Client: This site on the phosphatase domain of mouse dual specificity protein phosphatase 14 mixes exposed hydrophobic side chains with charged ones. How can a minibinder cover the greasy parts while accommodating their polar neighbours?

The target sequence is: GIAQITSSLFLGRASVASNWHLLQARGITCVINATIEIPNFNWPQFEYVKVPLADIPHAPIRLYFDTVADKIHSVSKKHGATLVHCAAGVSRSATLCIAYLMKFHNLCLLEAYNWVKARRPVIRPNLGFWRQLIDYESQLFG

The 70-residue starting binder is: SPEDELIDLLLKILRIQFGEEEGRELVEEYIREHPEEFRAAAESMDEEVLDRIFQVLVAMYERRARRRRQ

A model of the two together, with the target as the first chain:
Amino acid sequence: GIAQITSSLFLGRASVASNWHLLQARGITCVINATIEIPNFNWPQFEYVKVPLADIPHAPIRLYFDTVADKIHSVSKKHGATLVHCAAGVSRSATLCIAYLMKFHNLCLLEAYNWVKARRPVIRPNLGFWRQLIDYESQLFG
Amino acid sequence: SPEDELIDLLLKILRIQFGEEEGRELVEEYIREHPEEFRAAAESMDEEVLDRIFQVLVAMYERRARRRRQ
Repeated sequence: GIAQITSSLFLGRASVASNWHLLQARGITCVINATIEIPNFNWPQFEYVKVPLADIPHAPIRLYFDTVADKIHSVSKKHGATLVHCAAGVSRSATLCIAYLMKFHNLCLLEAYNWVKARRPVIRPNLGFWRQLIDYESQLFG
Repeated sequence: SPEDELIDLLLKILRIQFGEEEGRELVEEYIREHPEEFRAAAESMDEEVLDRIFQVLVAMYERRARRRRQ
């Protein structure tokens, strides 16, 4: 289950978010839940952000790229760590991690994808999320 | 043409995931095996239909990759 993407960013499936001891052991202080269908646990020691997305091509994940990336960066600057999860940890949460790497680690889409894929080989963003990432790359680096 | 536009979209993405040559080969194989489905998808641009084609292409790649590891 859980992949470490950077020193302060983790990617995983929903079951990772239910494992309080794992979250605490990894120094996670913020949980970004990239689903509409899965509730947050809302334990008081973690900050929760809900990004209500379905894993479908027309879901507007692009609208969340900047706010999620900024949140991940802010948590990192405060010496915390963020878990970004969805149901399976392969599409919605992976896409948000890729967008973060593009924005704050100055990676092009190819580099950001390869970075996340190497650390969590099961990622597979849907076609619509790929199109939205391509648009985001143009917006950032265009 | 609508088909050329869909090919361009798929190749842009598959180039990232699988490399340029293999991405092209997968799209060409899909078109040879399912020409009417590809044309209909390109003309409609229905994102769910396009995503289904995309998932088939990914599955084809994974099958080839598994064979290479054997």

Consultant: It starts with helix 1 against a helical patch around target W130, and helix 4 against target L127 and the loop residue P57. All structures and outcomes here are computed predictions, with no measurement behind them. Each design mutates the best binder so far, called the reference, and is compared with it.

Client: What does I16V/E48T/F54T do?

Consultant: It scores far below the reference, with no reliable pose. In the starting binder, I16 lies against target L109, L110, Y113 and W130, F54 meets target L127 and W130, and E48 only grazes the target loop. Shrinking two hydrophobic side chains plausibly weakens both helices' packing, though their effects can't be separated.

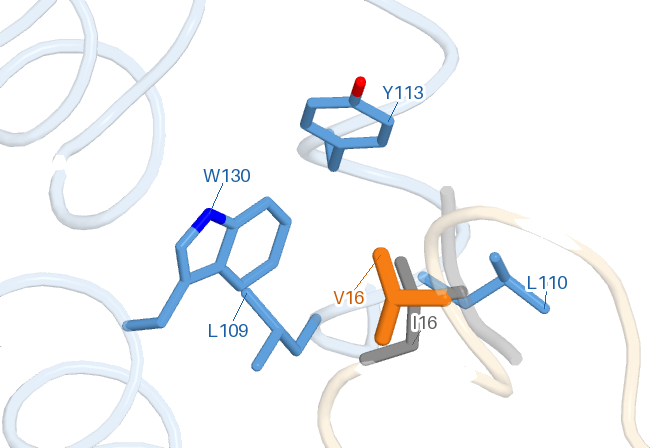
I16V beside target L109, L110, Y113 and W130, with the old side chain gray, the new one orange and target residues blue. Each close-up shows one of several predicted models, with close polar atoms joined by dashes; a bond that most other predictions lack is treated as absent in the text.

Client: And I13L/L50W?

Consultant: That scores about level with the reference. On helix 1, leucine 13 keeps target W130 but trades I134 for L127 and R131. On helix 4, tryptophan 50 only brushes target L127, where leucine rests firmly, so the added bulk finds little use.

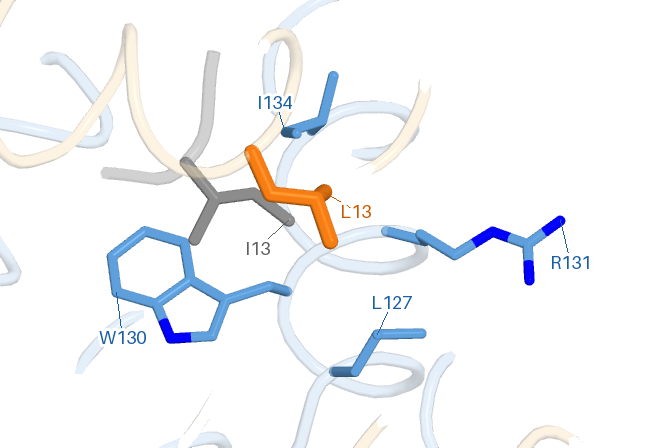
I13L with target L127, W130, R131 and I134.

Client: How does Q17Y/F54I fare?

Consultant: Far below the reference, and its placement is uncertain. Binder Q17 ordinarily lies against target Y113 and hydrogen-bonds to W130, which binder F54 also touches. A bulky tyrosine and a beta-branched isoleucine may disturb the fit around that tryptophan.

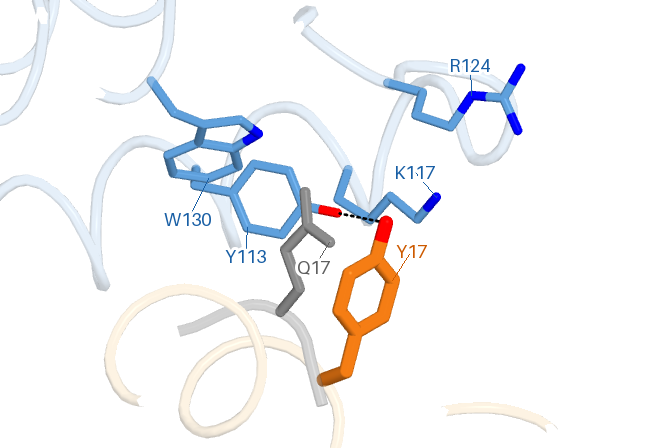
Q17Y with target Y113, K117, R124 and W130.

Client: What about two tyrosines on helix 4, E48Y/L50Y?

Consultant: The design scores roughly even with the reference. Binder Y48 settles against target I56, P57 and H58, a loop the glutamate hardly reaches, while Y50 takes over the contact with target L127. Wider coverage brings no net gain here.

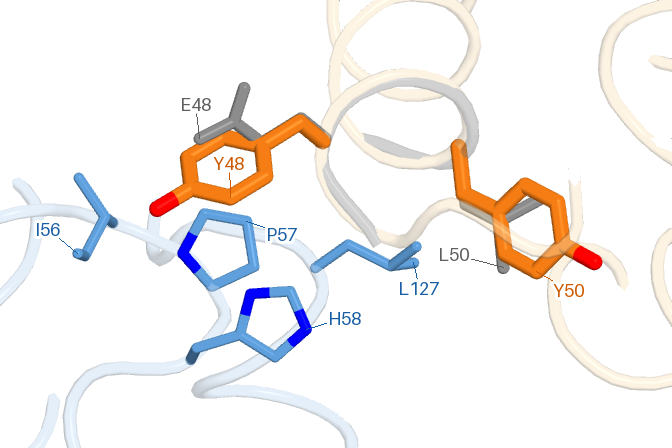
E48Y/L50Y with target I56, P57, H58 and L127.

Client: What happens with E48I/F54L/V58T?

Consultant: It scores above the reference and replaces it. Binder I48 skims target P57, L54 keeps target L127 but leaves W130, and T58 begins to brush target R124. Binder D51 gains contact with target N126, while Q17 loses its hydrogen bond to target W130. These mixed changes don't clearly explain the gain, and no single mutation can take the credit.

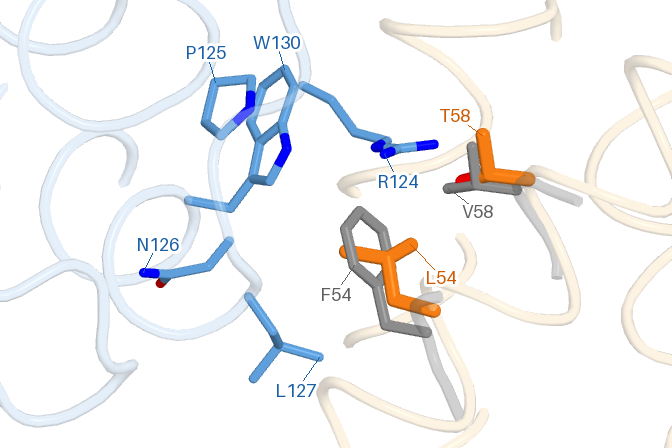
F54L/V58T with target R124, P125, N126, L127 and W130.

Client: From there, L10W/E47F/L54W?

Consultant: This scores far below the new reference. Binder W10 leans more fully on target L127, and W54 reaches target W130. Binder F47 spreads over target P57, L127, G128 and R131, but forfeits glutamate's salt bridge to R131. Meanwhile binder I13 and L50 lose target L127, suggesting that the large rings displace useful packing.

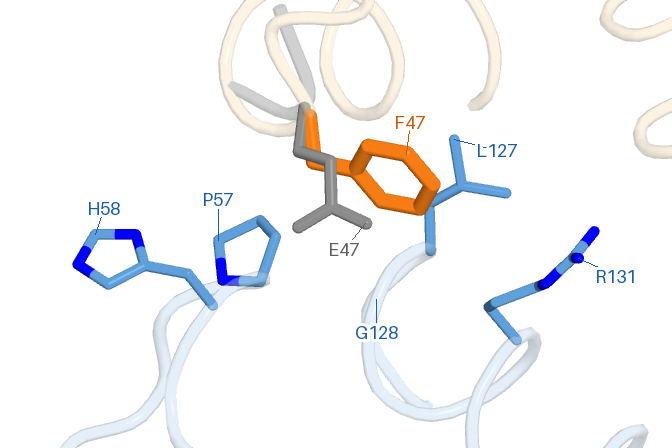
E47F with target P57, H58, L127, G128 and R131.

Client: How about I16D/Q17E/E47L?

Consultant: It scores far below the reference and has no dependable pose. Two carboxylates replace side chains that lie against target Y113 and W130, and leucine 47 cannot form the salt bridge to target R131. Stripping water from a charge is costly, so aspartate facing the hydrophobic patch is a reasonable suspect.

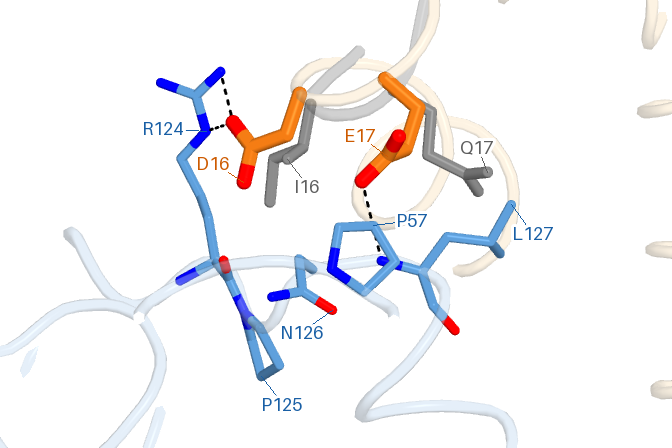
I16D/Q17E with target P57, R124, P125, N126 and L127, the old binder laid onto the new pose.

Client: And L10W/I16M?

Consultant: The pair scores far below the reference. Binder W10 only grazes target L127, as leucine does. Binder M16 retains target L109, L110 and W130 but loses Y113, and helix 4 gives up contacts with target L127 and P57. Flexible methionine may fill the patch less well, or the tryptophan may unsettle the helices.

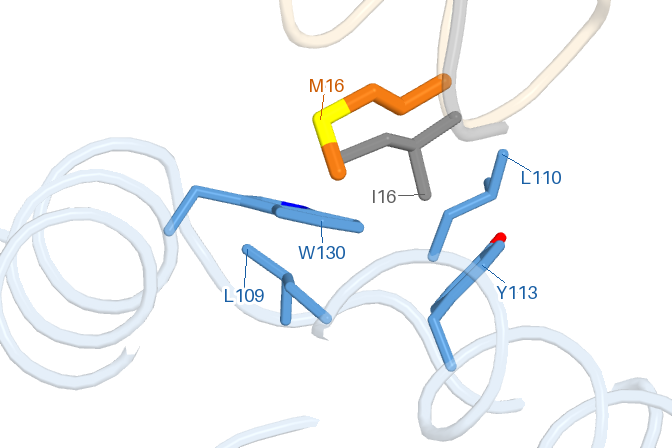
I16M with target L109, L110, Y113 and W130.

Client: What does L10K/T58Y give?

Consultant: A design that scores far below the reference and cannot be placed reliably. Binder L10 and T58 only lightly touch target L127 and R124, respectively, so lost contacts explain little. Lysine might disrupt the binder's own core, or tyrosine might crowd the interface edge.

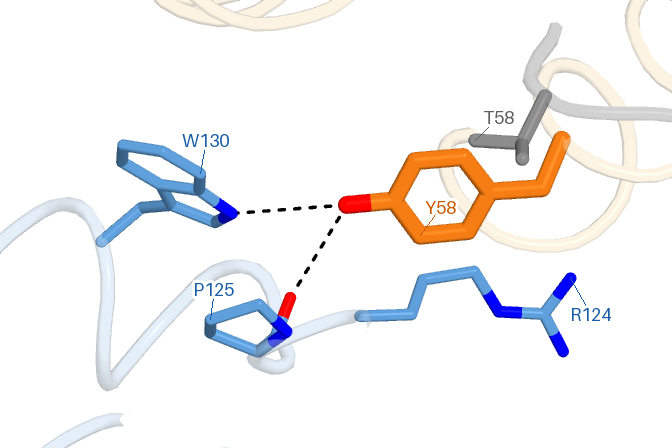
T58Y with target R124, P125 and W130.

Client: How does L9W/K12L/T58D compare?

Consultant: It scores far below the reference. Binder W9 stays on target R131, while L12 has less contact with target I134 than lysine has. Binder D58 gains a salt bridge to target R124 and a hydrogen bond to the L127 backbone. However, the pose shifts, pulling binder I16 off target L110 and Y113. The new polar bonds apparently cannot compensate.

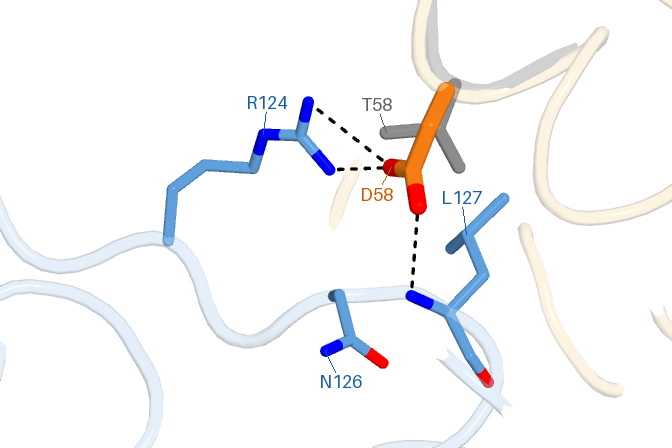
T58D with target R124, N126 and L127, the old binder laid onto the new pose.

Client: What about L50A/D51N?

Consultant: It scores on a par with the reference. Alanine 50 still reaches target L127. Asparagine 51 preserves aspartate's contacts with target P57, N126 and L127, including the hydrogen bond to the L127 backbone, so that bond seems not to need a charge.

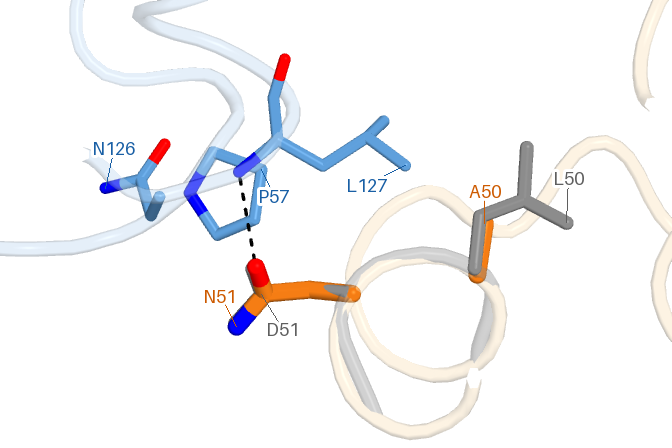
L50A/D51N with target P57, N126 and L127.

Client: And E47L/L50A/D51N?

Consultant: Again about level with the reference. Binder A50 and N51 behave as before, while L47 exchanges the salt bridge to target R131 for contact with H58, keeping P57. Only E47L distinguishes this from the previous design, so the bridge looks replaceable by packing on the loop.

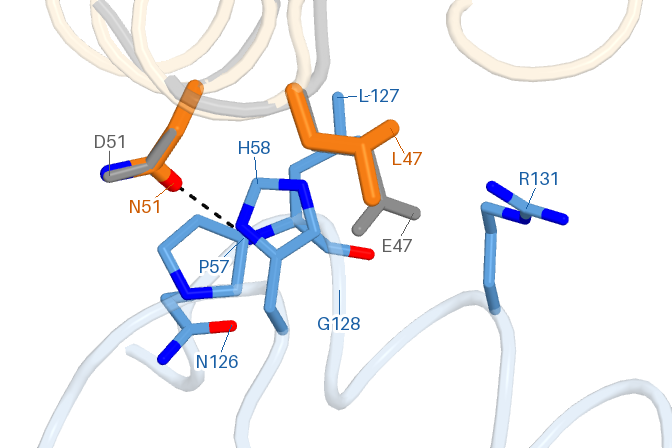
E47L/D51N with target P57, H58, N126, L127, G128 and R131.

Client: What comes of I16V/E47N?

Consultant: It scores far below the reference and docks differently. Binder V16 leaves the hydrophobic patch for target C108 and E137, while residue 47 moves from target P57 and R131 to R124 and the P125 backbone. Valine is just one carbon short of isoleucine, yet both designs containing V16 fall sharply. That hints at a tight fit, although neither isolates it.

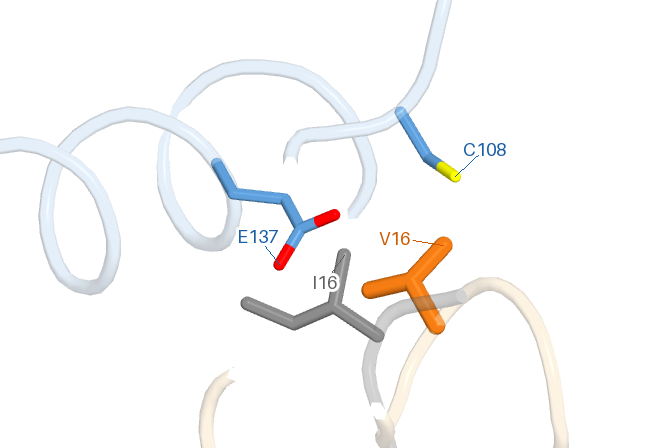
I16V with target C108 and E137, the old binder laid onto the new pose.

Client: What about E47L/D51N?

Consultant: It scores slightly above the reference and is carried forward. Binder L47 lies against target P57, H58 and R131 without the salt bridge, N51 keeps the backbone hydrogen bond but loses target N126, and I48 gains target H58. The same pair with L50A only draws level, so leucine 50 may contribute a little.

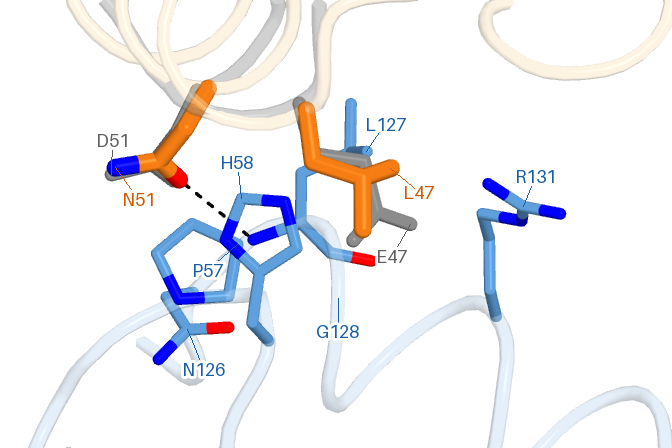
E47L/D51N among target P57, H58, N126, L127, G128 and R131.

Client: From that reference, K12W/L47Q?

Consultant: The design scores far below it, with no trustworthy pose. Tryptophan replaces a flexible lysine resting on target I134, and glutamine puts a polar amide where leucine meets target P57, H58 and R131. Either could spoil the fit.

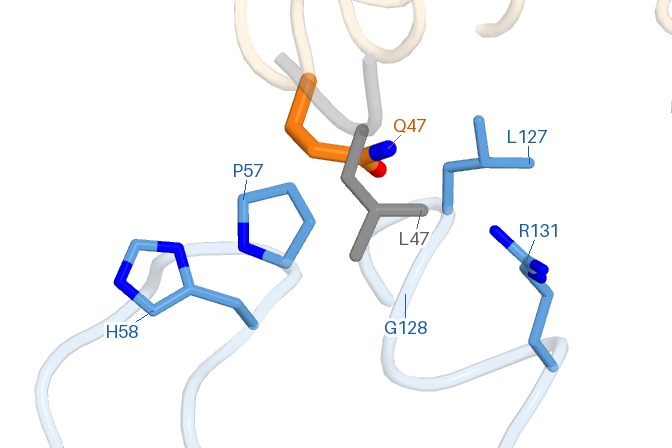
L47Q with target P57, H58, L127, G128 and R131.

Client: How does R24E/Y61G do?

Consultant: It scores above the reference and takes its place. Neither position 24 on helix 2 nor 61 on helix 4 steadily touches the target, before or after. Elsewhere, binder K12 gains a salt bridge to target E137, L9 reaches target L127 as I13 leaves it, and T58 settles against target R124. An indirect effect through charge or helix packing is possible, but the cause is unclear.

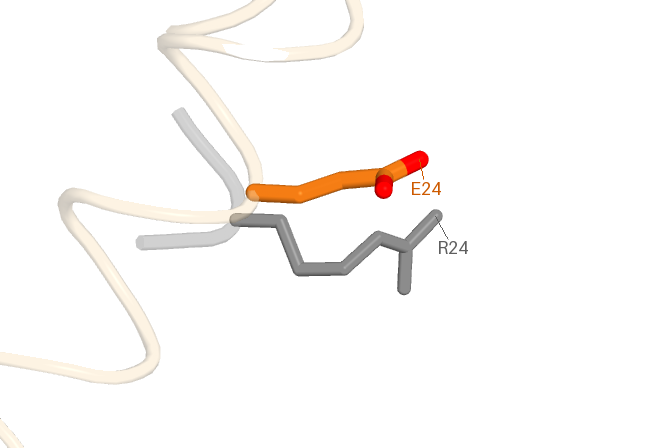
R24E, with no target residue close enough to be drawn.

Client: And L50F/L54S?

Consultant: That scores far below the reference, without a well-defined pose. Both binder leucines normally rest against target L127. Since other designs tolerate aromatic rings at 50, the likelier problem is small, polar serine removing hydrophobic cover at 54.

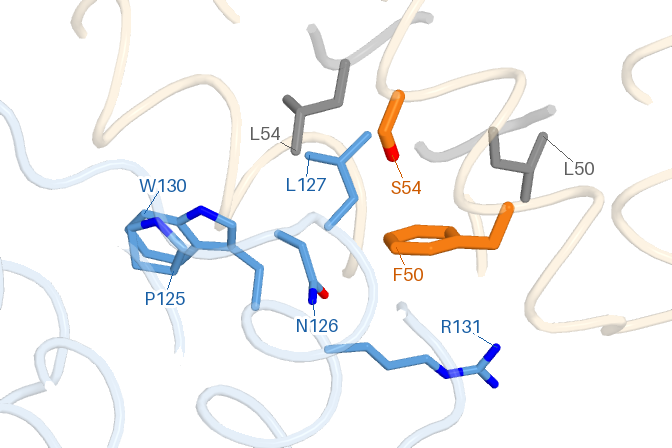
L50F/L54S with target P125, N126, L127, W130 and R131.

Client: What does L50A/Q55N do?

Consultant: It scores about the same as the reference, which stays. Alanine 50 loosens the contact with target L127, and asparagine 55 skims target R124 just as glutamine does. Both positions appear to tolerate shortening.

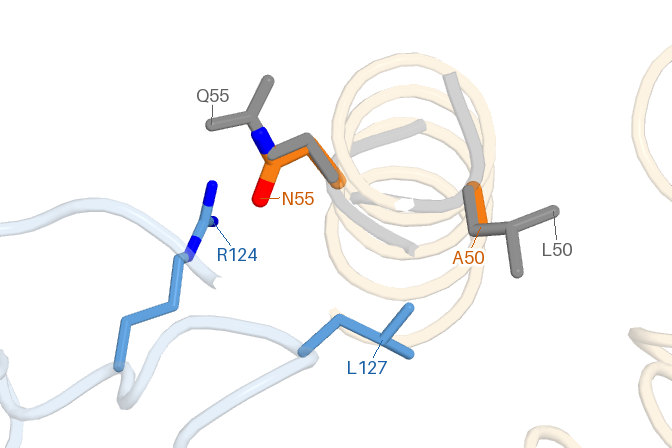
L50A/Q55N with target R124 and L127.

Client: Which design is best overall?

Consultant: The one carrying R24E/E47L/E48I/D51N/F54L/V58T/Y61G. It scores far above the start, and its interface is predicted with confidence.

Its sequence is: SPEDELIDLLLKILRIQFGEEEGEELVEEYIREHPEEFRAAAESMDLIVLNRILQVLTAMGERRARRRRQ

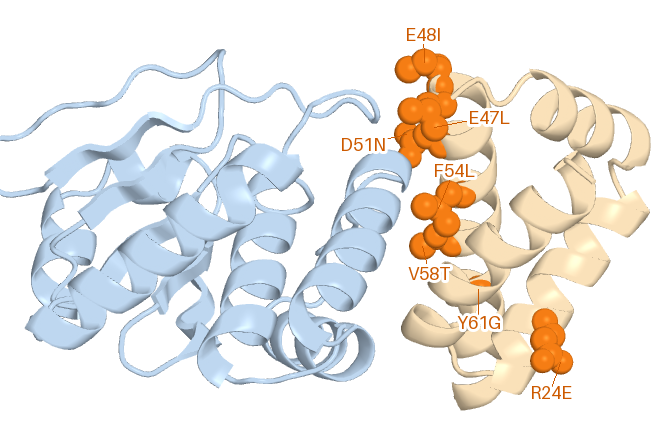
The whole final complex, with the target pale blue, the binder pale orange and side chains that differ from the start as orange spheres.

Client: So what does this target want from a binder?

Consultant: The predictions favor medium-sized aliphatic side chains with polar contacts around them, though mutations made together leave individual preferences tentative. On helix 1, I16 fits the patch of target L109, L110, Y113 and W130, with binder I13 and Q17 also covering that tryptophan. Binder L9 meets target L127 and R131, and K12 lies along target I134 while pairing with E137.

On helix 4, they favor L47 and I48 against target P57 and H58, leucine at 54 against target L127, and asparagine or aspartate at 51 to hydrogen-bond with that residue's backbone. Binder T58 touches target R124, which also forms a salt bridge with binder E62. Position 50 is permissive, accepting side chains as different as alanine and tryptophan.

The predictions disfavor combinations that shrink, lengthen or charge binder I16, replace Q17, L10 or K12, or put a small polar residue at 54. Extra rings and salt bridges are best avoided when they come at the expense of the packing around target L127 and W130.